# Mutating a minibinder against an HTH marR-type domain-containing protein

The target was an HTH marR-type domain-containing protein.

Target sequence: MMKQEQVRRLLVRAERARKHLMQPHFTRIGLTFGQGHARILDVLLARDHITQKELSDLCHMDVTTMSRSLDRLEESGYLVREKDPGCRRSYLICLTGDGAAEARRVRKVLEMVDDVIWNGLDQDEMEAFCGTMEKICRNLEECDFKFDEQEM

Starting minibinder: SYLEDFLAFLDAGEAISLFRQAARKAQESGSERDYEAALRVFRAIARAAKSGLYGGEPDYRYVVEELMEAAKDEGVSGIIELWKAEQ

All structures and binding outcomes described here were predicted by computation, and none was measured.

## E66Y

The first mutant carried E66Y in binder helix 4, and computed binding went up. E66 had rested against target F33 and formed salt bridges with target R68 and R72. Tyrosine lay against F33 and R72, while the binder's nearby E69 took over the salt bridges. This division of labour probably added aromatic contact without sacrificing charge pairing. The mutant became the working design.

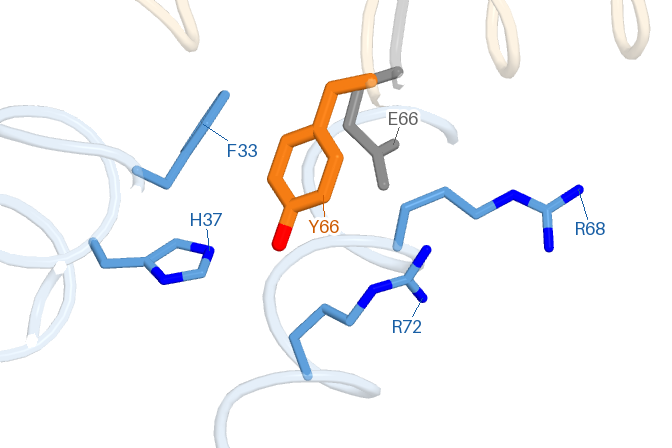
E66Y is shown with target F33, H37, R68 and R72, with the old side chain gray, the new one orange and target residues blue. Dashes in these pictures mark polar contacts in a single prediction; the discussion ignores those that don't recur across predictions.

## E69F

E69F, also in helix 4, sharply lowered computed binding and was dropped. The mutant could not be placed reliably on the target, so its contacts were unknown. Phenylalanine removed the charge that had paired with target R68 and R72, a likely part of the cost.

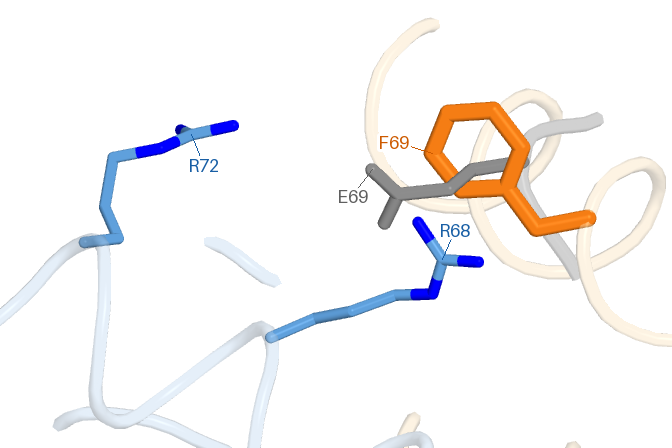
E69F is shown beside target R68 and R72.

## A12W

A12W, at the start of helix 2, was expected to reduce affinity greatly and was set aside. The small alanine had touched target F33, whereas tryptophan gave no dependable binding arrangement. Its ring system was probably too bulky to fit against this target loop.

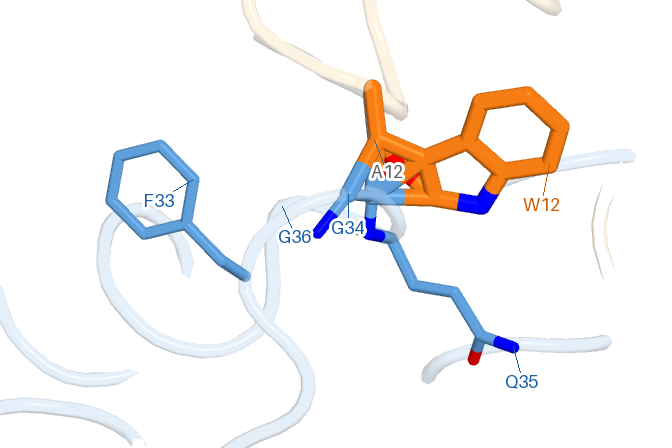
A12W is shown with target F33, G34, Q35 and G36.

## R24S and G55Y

With R24S in helix 2 and G55Y in a loop, computed binding went down. Serine lost the arginine's salt bridge to target D62 and hydrogen bond to target T64. Where G55 had only grazed target Q23, tyrosine lay against target F33 and G34 and hydrogen-bonded to the F33 backbone. The losses may have outweighed these gains, but neither mutation was tested alone. Neither was kept.

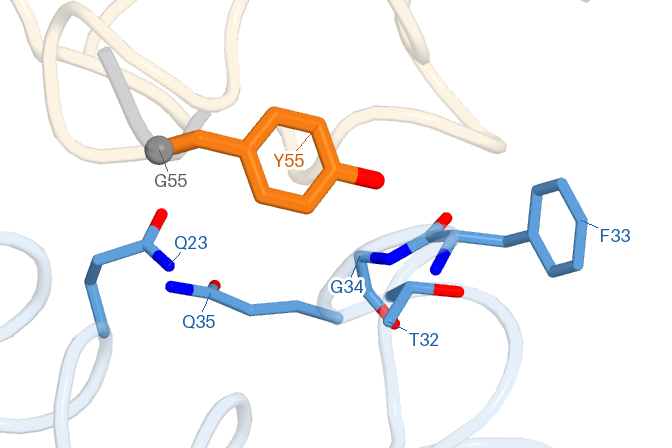
G55Y is shown with target Q23, T32, F33, G34 and Q35.

## E69Q

E69Q was expected to reduce affinity, so the working design kept its glutamate. Glutamine still touched target R68, but the salt bridges to target R68 and R72 disappeared. Because the two side chains are similar in size, the comparison suggested that charge mattered here while binder position 66 held a neutral tyrosine.

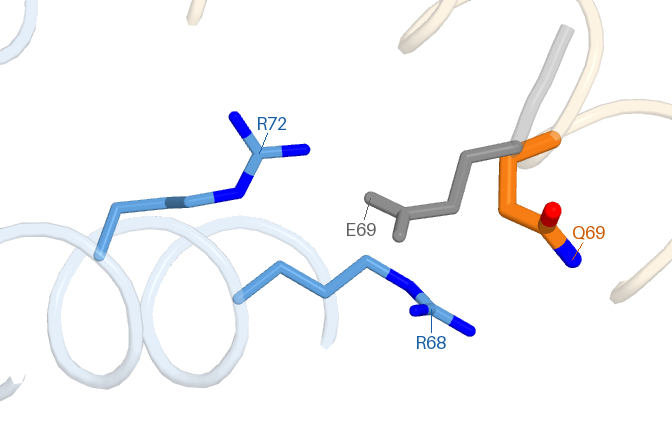
E69Q is shown beside target R68 and R72.

## D59T

Computed binding fell with the loop mutation D59T, which was discarded. Aspartate had hydrogen-bonded to target T27, whereas threonine bonded to the backbone of target T32 and leaned on target F33. This exchange of contacts did not clearly explain the decline.

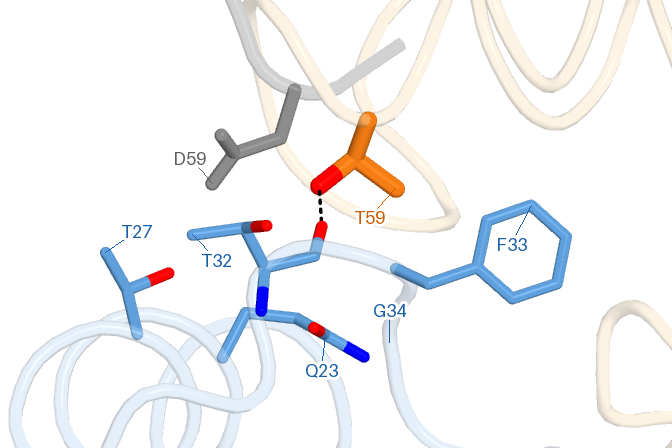
D59T is shown with target Q23, T27, T32, F33 and G34.

## L7A

L7A in helix 1 brought a large drop in computed binding, and leucine stayed. No trustworthy model of the complex emerged. L7 had hydrogen-bonded to target K19 through its backbone, which alanine could also do, so that contact did not explain the result. The leucine side chain may instead have supported the binder's own fold.

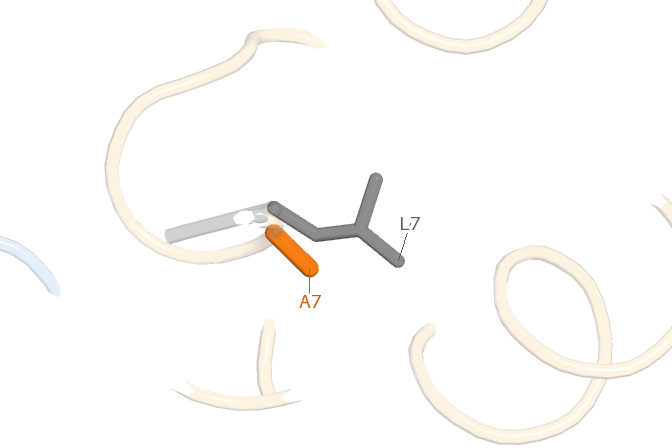
L7A is shown with no target residue close enough to be drawn.

## A12D

A12D was expected to enhance affinity and entered the working design. In place of alanine's contact with target F33, aspartate sat against target G34 and hydrogen-bonded to the backbone of target Q35 and G36. Binder E14 also gained contact with target R39. A short carboxylate is well suited to accepting hydrogen bonds from exposed backbone NH groups, which may explain why aspartate fitted where tryptophan had not.

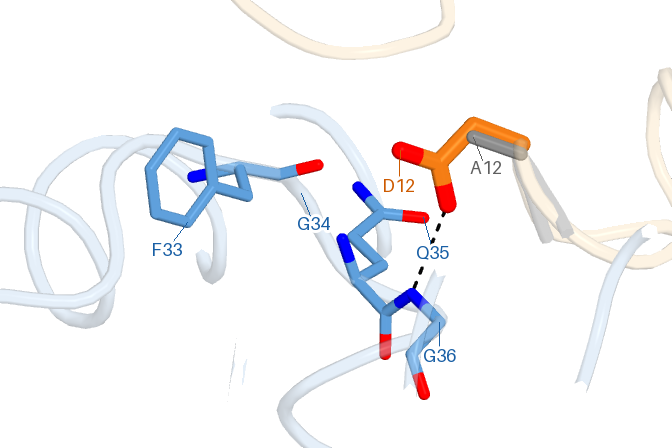
A12D is shown with target F33, G34, Q35 and G36.

## D5Q and E74L

Combining D5Q in helix 1 with E74L in helix 4 lowered computed binding, and the pair was dropped. D5 had formed a salt bridge with target R8 and rested on target V12, while glutamine only brushed target V12 and R16. Position 74 lost its faint contact with target T64. Elsewhere, binder S17 lost a hydrogen bond to target T65, and binder R24 let go of target D62 and T64. The cost could not be assigned to either mutation.

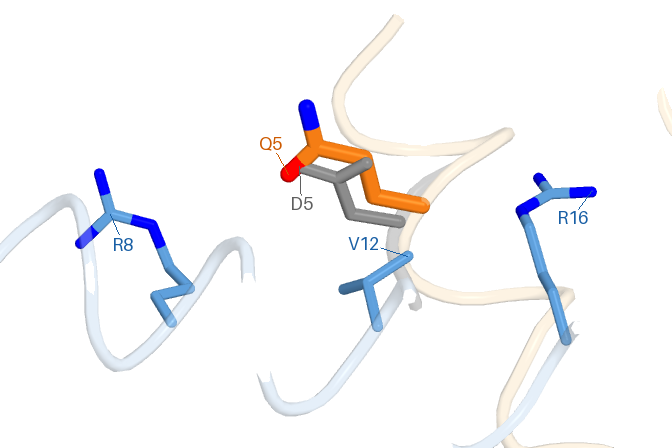
D5Q is shown with target R8, V12 and R16.

## E69R

The charge reversal E69R was expected to reduce affinity and was not retained. Arginine still touched target R68, but put a positive charge beside it and gave up the salt bridges to target R68 and R72. Binder D5, S17 and R24 also lost polar contacts, although binder R20 gained a salt bridge to target D62. Like E69F and E69Q, this mutant suggested that the target's arginines needed an acidic partner.

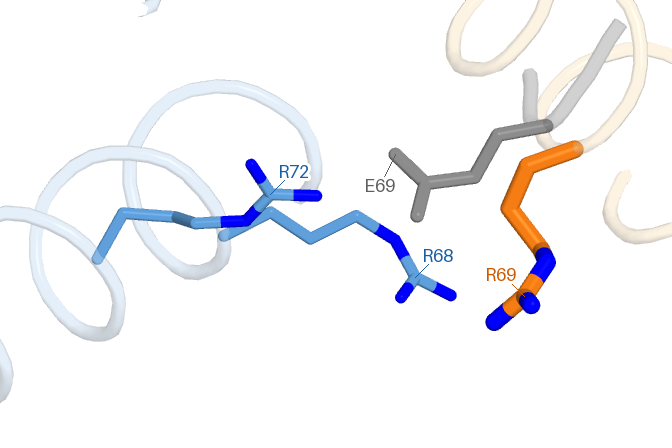
E69R is shown beside target R68 and R72.

## F9E

With F9E in helix 1, computed binding fell steeply, so phenylalanine remained. Its ring had lain across L11, V12 and E15 on a target helix, and the mutant had no reliable placement. Glutamate probably suited this largely nonpolar patch poorly and may also have been repelled by target E15.

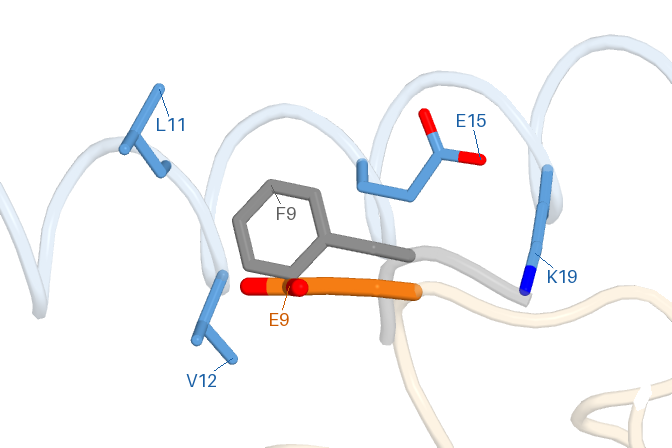
F9E is shown with target L11, V12, E15 and K19.

## E14Q

E14Q in helix 2 raised computed binding and was carried forward. Glutamate had touched target R39 and H60, forming a salt bridge with R39. Glutamine gave up that bridge and hydrogen-bonded to the backbone of target C59, plausibly because its amide can donate a hydrogen bond, which a carboxylate cannot. Binder D12 and V63 also gained contact with target F33, while binder D59 lost its bond to target T27. Giving up a salt bridge was therefore not always costly in these predictions.

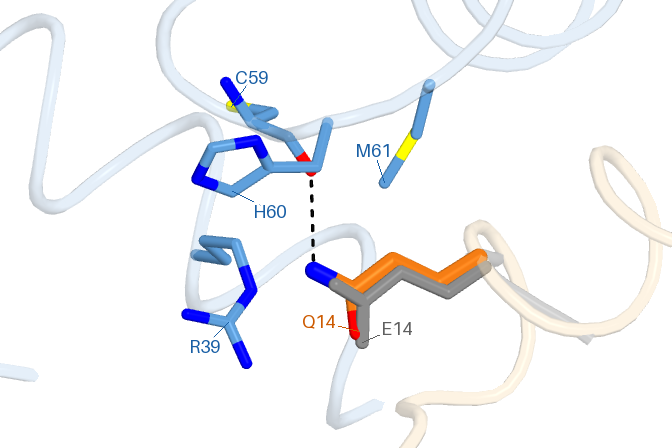
E14Q is shown with target R39, C59, H60 and M61.

## Y66E and E69Q

Together, Y66E and E69Q were expected to enhance affinity, and both joined the working design. Position 66 traded tyrosine's contacts with target F33 and R72 for salt bridges to target R68 and R72. Q69 relinquished those bridges but stayed against R68. Elsewhere, binder D12 gained contacts with target G34 and Q35, and binder R20 paired with target D62, while binder D5, L7 and D11 lost contacts.

E69Q alone had lowered computed binding in an earlier working design. This time the restored E66 supplied the negative charge, which probably made the acid at position 69 dispensable.

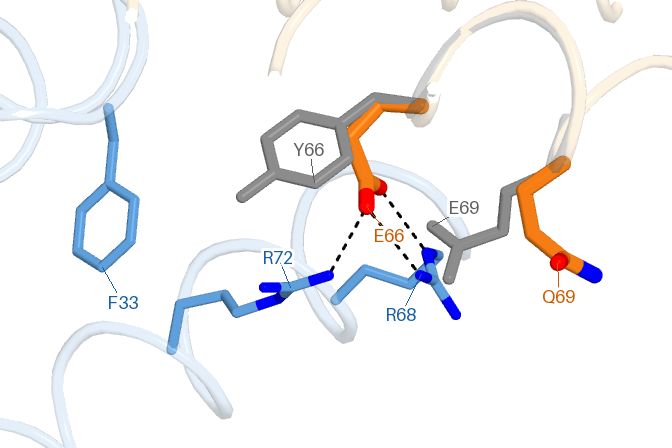
Y66E and E69Q are shown with target F33, R68 and R72.

## F9D

Computed binding went down with F9D, and the mutant was rejected. Aspartate only skimmed target E15 and K19, where phenylalanine had covered target L11, V12 and E15. Contacts shifted along binder helix 2 as well, including loss of the salt bridge from R20 to target D62. As with F9E, an acid seemed a poor substitute for a broad hydrophobic ring.

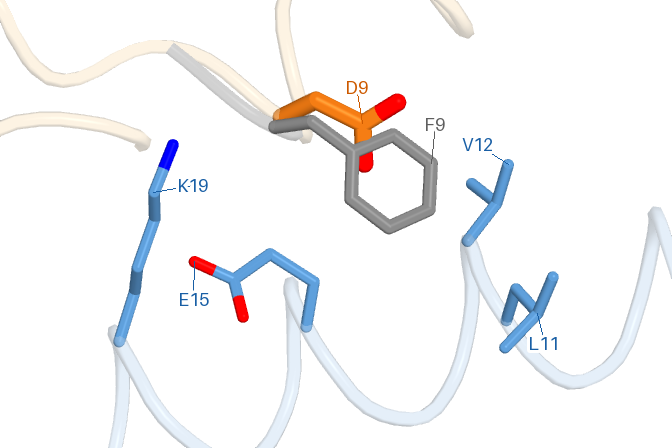
F9D is shown with target L11, V12, E15 and K19.

## S17L

S17L in helix 2 was expected to reduce affinity by a wide margin, so serine stayed. Leucine still touched target M61 and D62, but could not reproduce serine's hydrogen bonds to the D62 side chain and backbone. Binder I16 also lost contact with target T65, while binder R20 settled against D62. A small hydroxyl group apparently served this loop much better than added hydrophobic bulk.

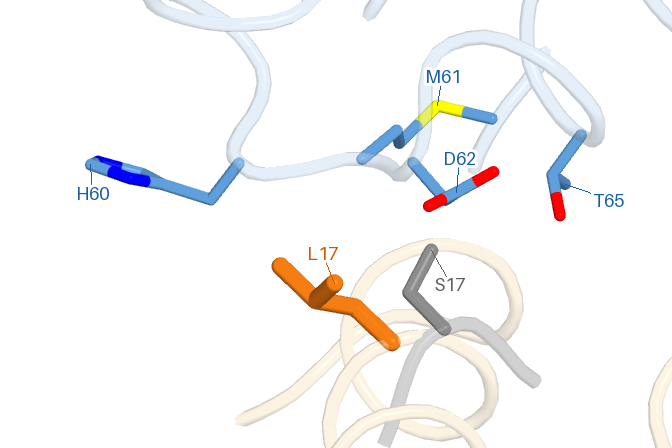
S17L is shown with target H60, M61, D62 and T65.

## R24V and E57Y

R24V combined with the loop mutation E57Y lowered computed binding, and neither was adopted. Valine lost the salt bridge to target D62. E57 had rested on target T32 and shared a backbone-to-backbone hydrogen bond with it, whereas tyrosine merely grazed target Q23, suggesting that the binder loop had shifted. Binder S17 and Y62 also lost close contact with target D62 and H37, respectively. Either mutation could have been responsible.

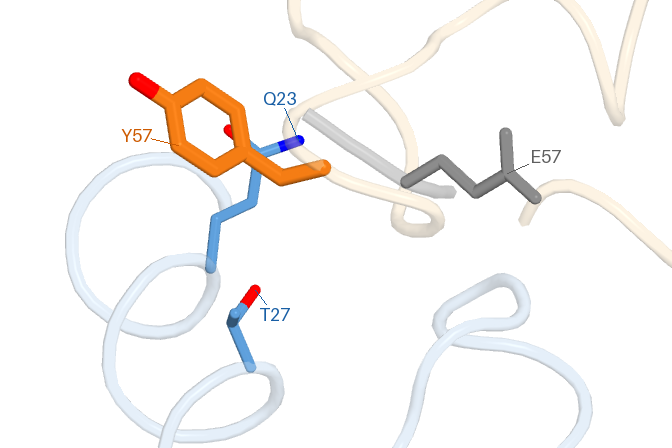
E57Y is shown with target Q23 and T27, with the old binder overlaid on the new pose.

## D12T and E66Q

D12T with E66Q caused a large fall in computed binding, leaving the working design unchanged. Threonine stayed against target G34 but lacked aspartate's hydrogen bonds to the backbone of target Q35 and G36. Q66 scarcely reached target R68 and formed no salt bridges. Binder D73 paired with R68 instead, while binder Y54 and G56 lost their backbone bonds to target Q35 and F33. Removing either acid may have hurt, and their effects could not be separated.

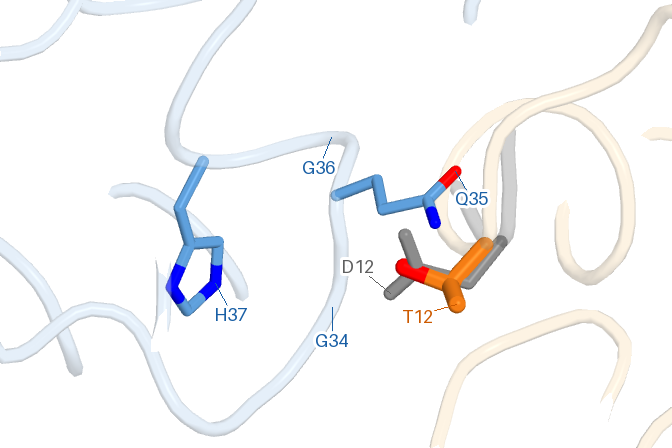
D12T is shown with target G34, Q35, G36 and H37.

## The final design

The best design overall was the one produced by Y66E and E69Q. It differed from the start by A12D, E14Q and E69Q, since position 66 had returned to glutamate. Its computed binding was far better than that of the starting minibinder, and its interface was predicted with confidence.

Final sequence: SYLEDFLAFLDDGQAISLFRQAARKAQESGSERDYEAALRVFRAIARAAKSGLYGGEPDYRYVVEELMQAAKDEGVSGIIELWKAEQ

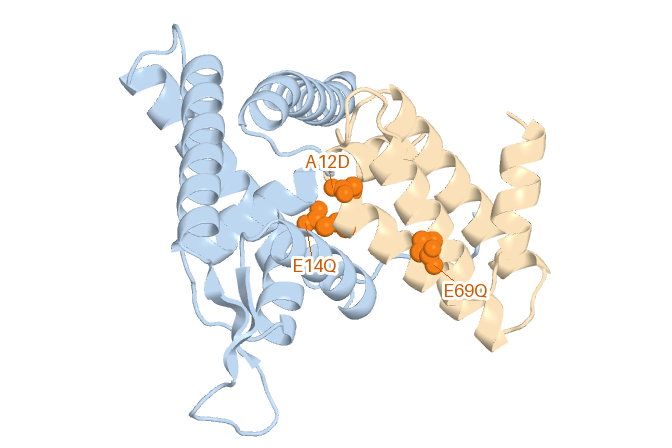
The whole final complex is shown with the target pale blue, the binder pale orange and side chains that differ from the start as orange spheres.

## What this target wanted from a binder

The predictions favored a hydrophobic ring at binder position 9, covering target L11, V12 and E15. Along helix 2, they favored polar side chains able to bond to target loops: aspartate at 12 for the backbone of Q35 and G36, glutamine at 14 for the backbone of C59, and serine at 17 for D62. Binder R20 and R24 also paired with target D62, although neither was tested alone.

On helix 4, the models preferred an acid facing target R68 and R72, with E66 beside a neutral Q69 in the best design. They also favored keeping binder L7 and D59, for less clear reasons. In the final model, binder Y54, G56 and E57 held the target loop from T32 to Q35 through backbone hydrogen bonds.

The changes to avoid, according to the predictions, were an acid at binder position 9, hydrophobic bulk at 12 or 17, and any combination that left neither 66 nor 69 negatively charged.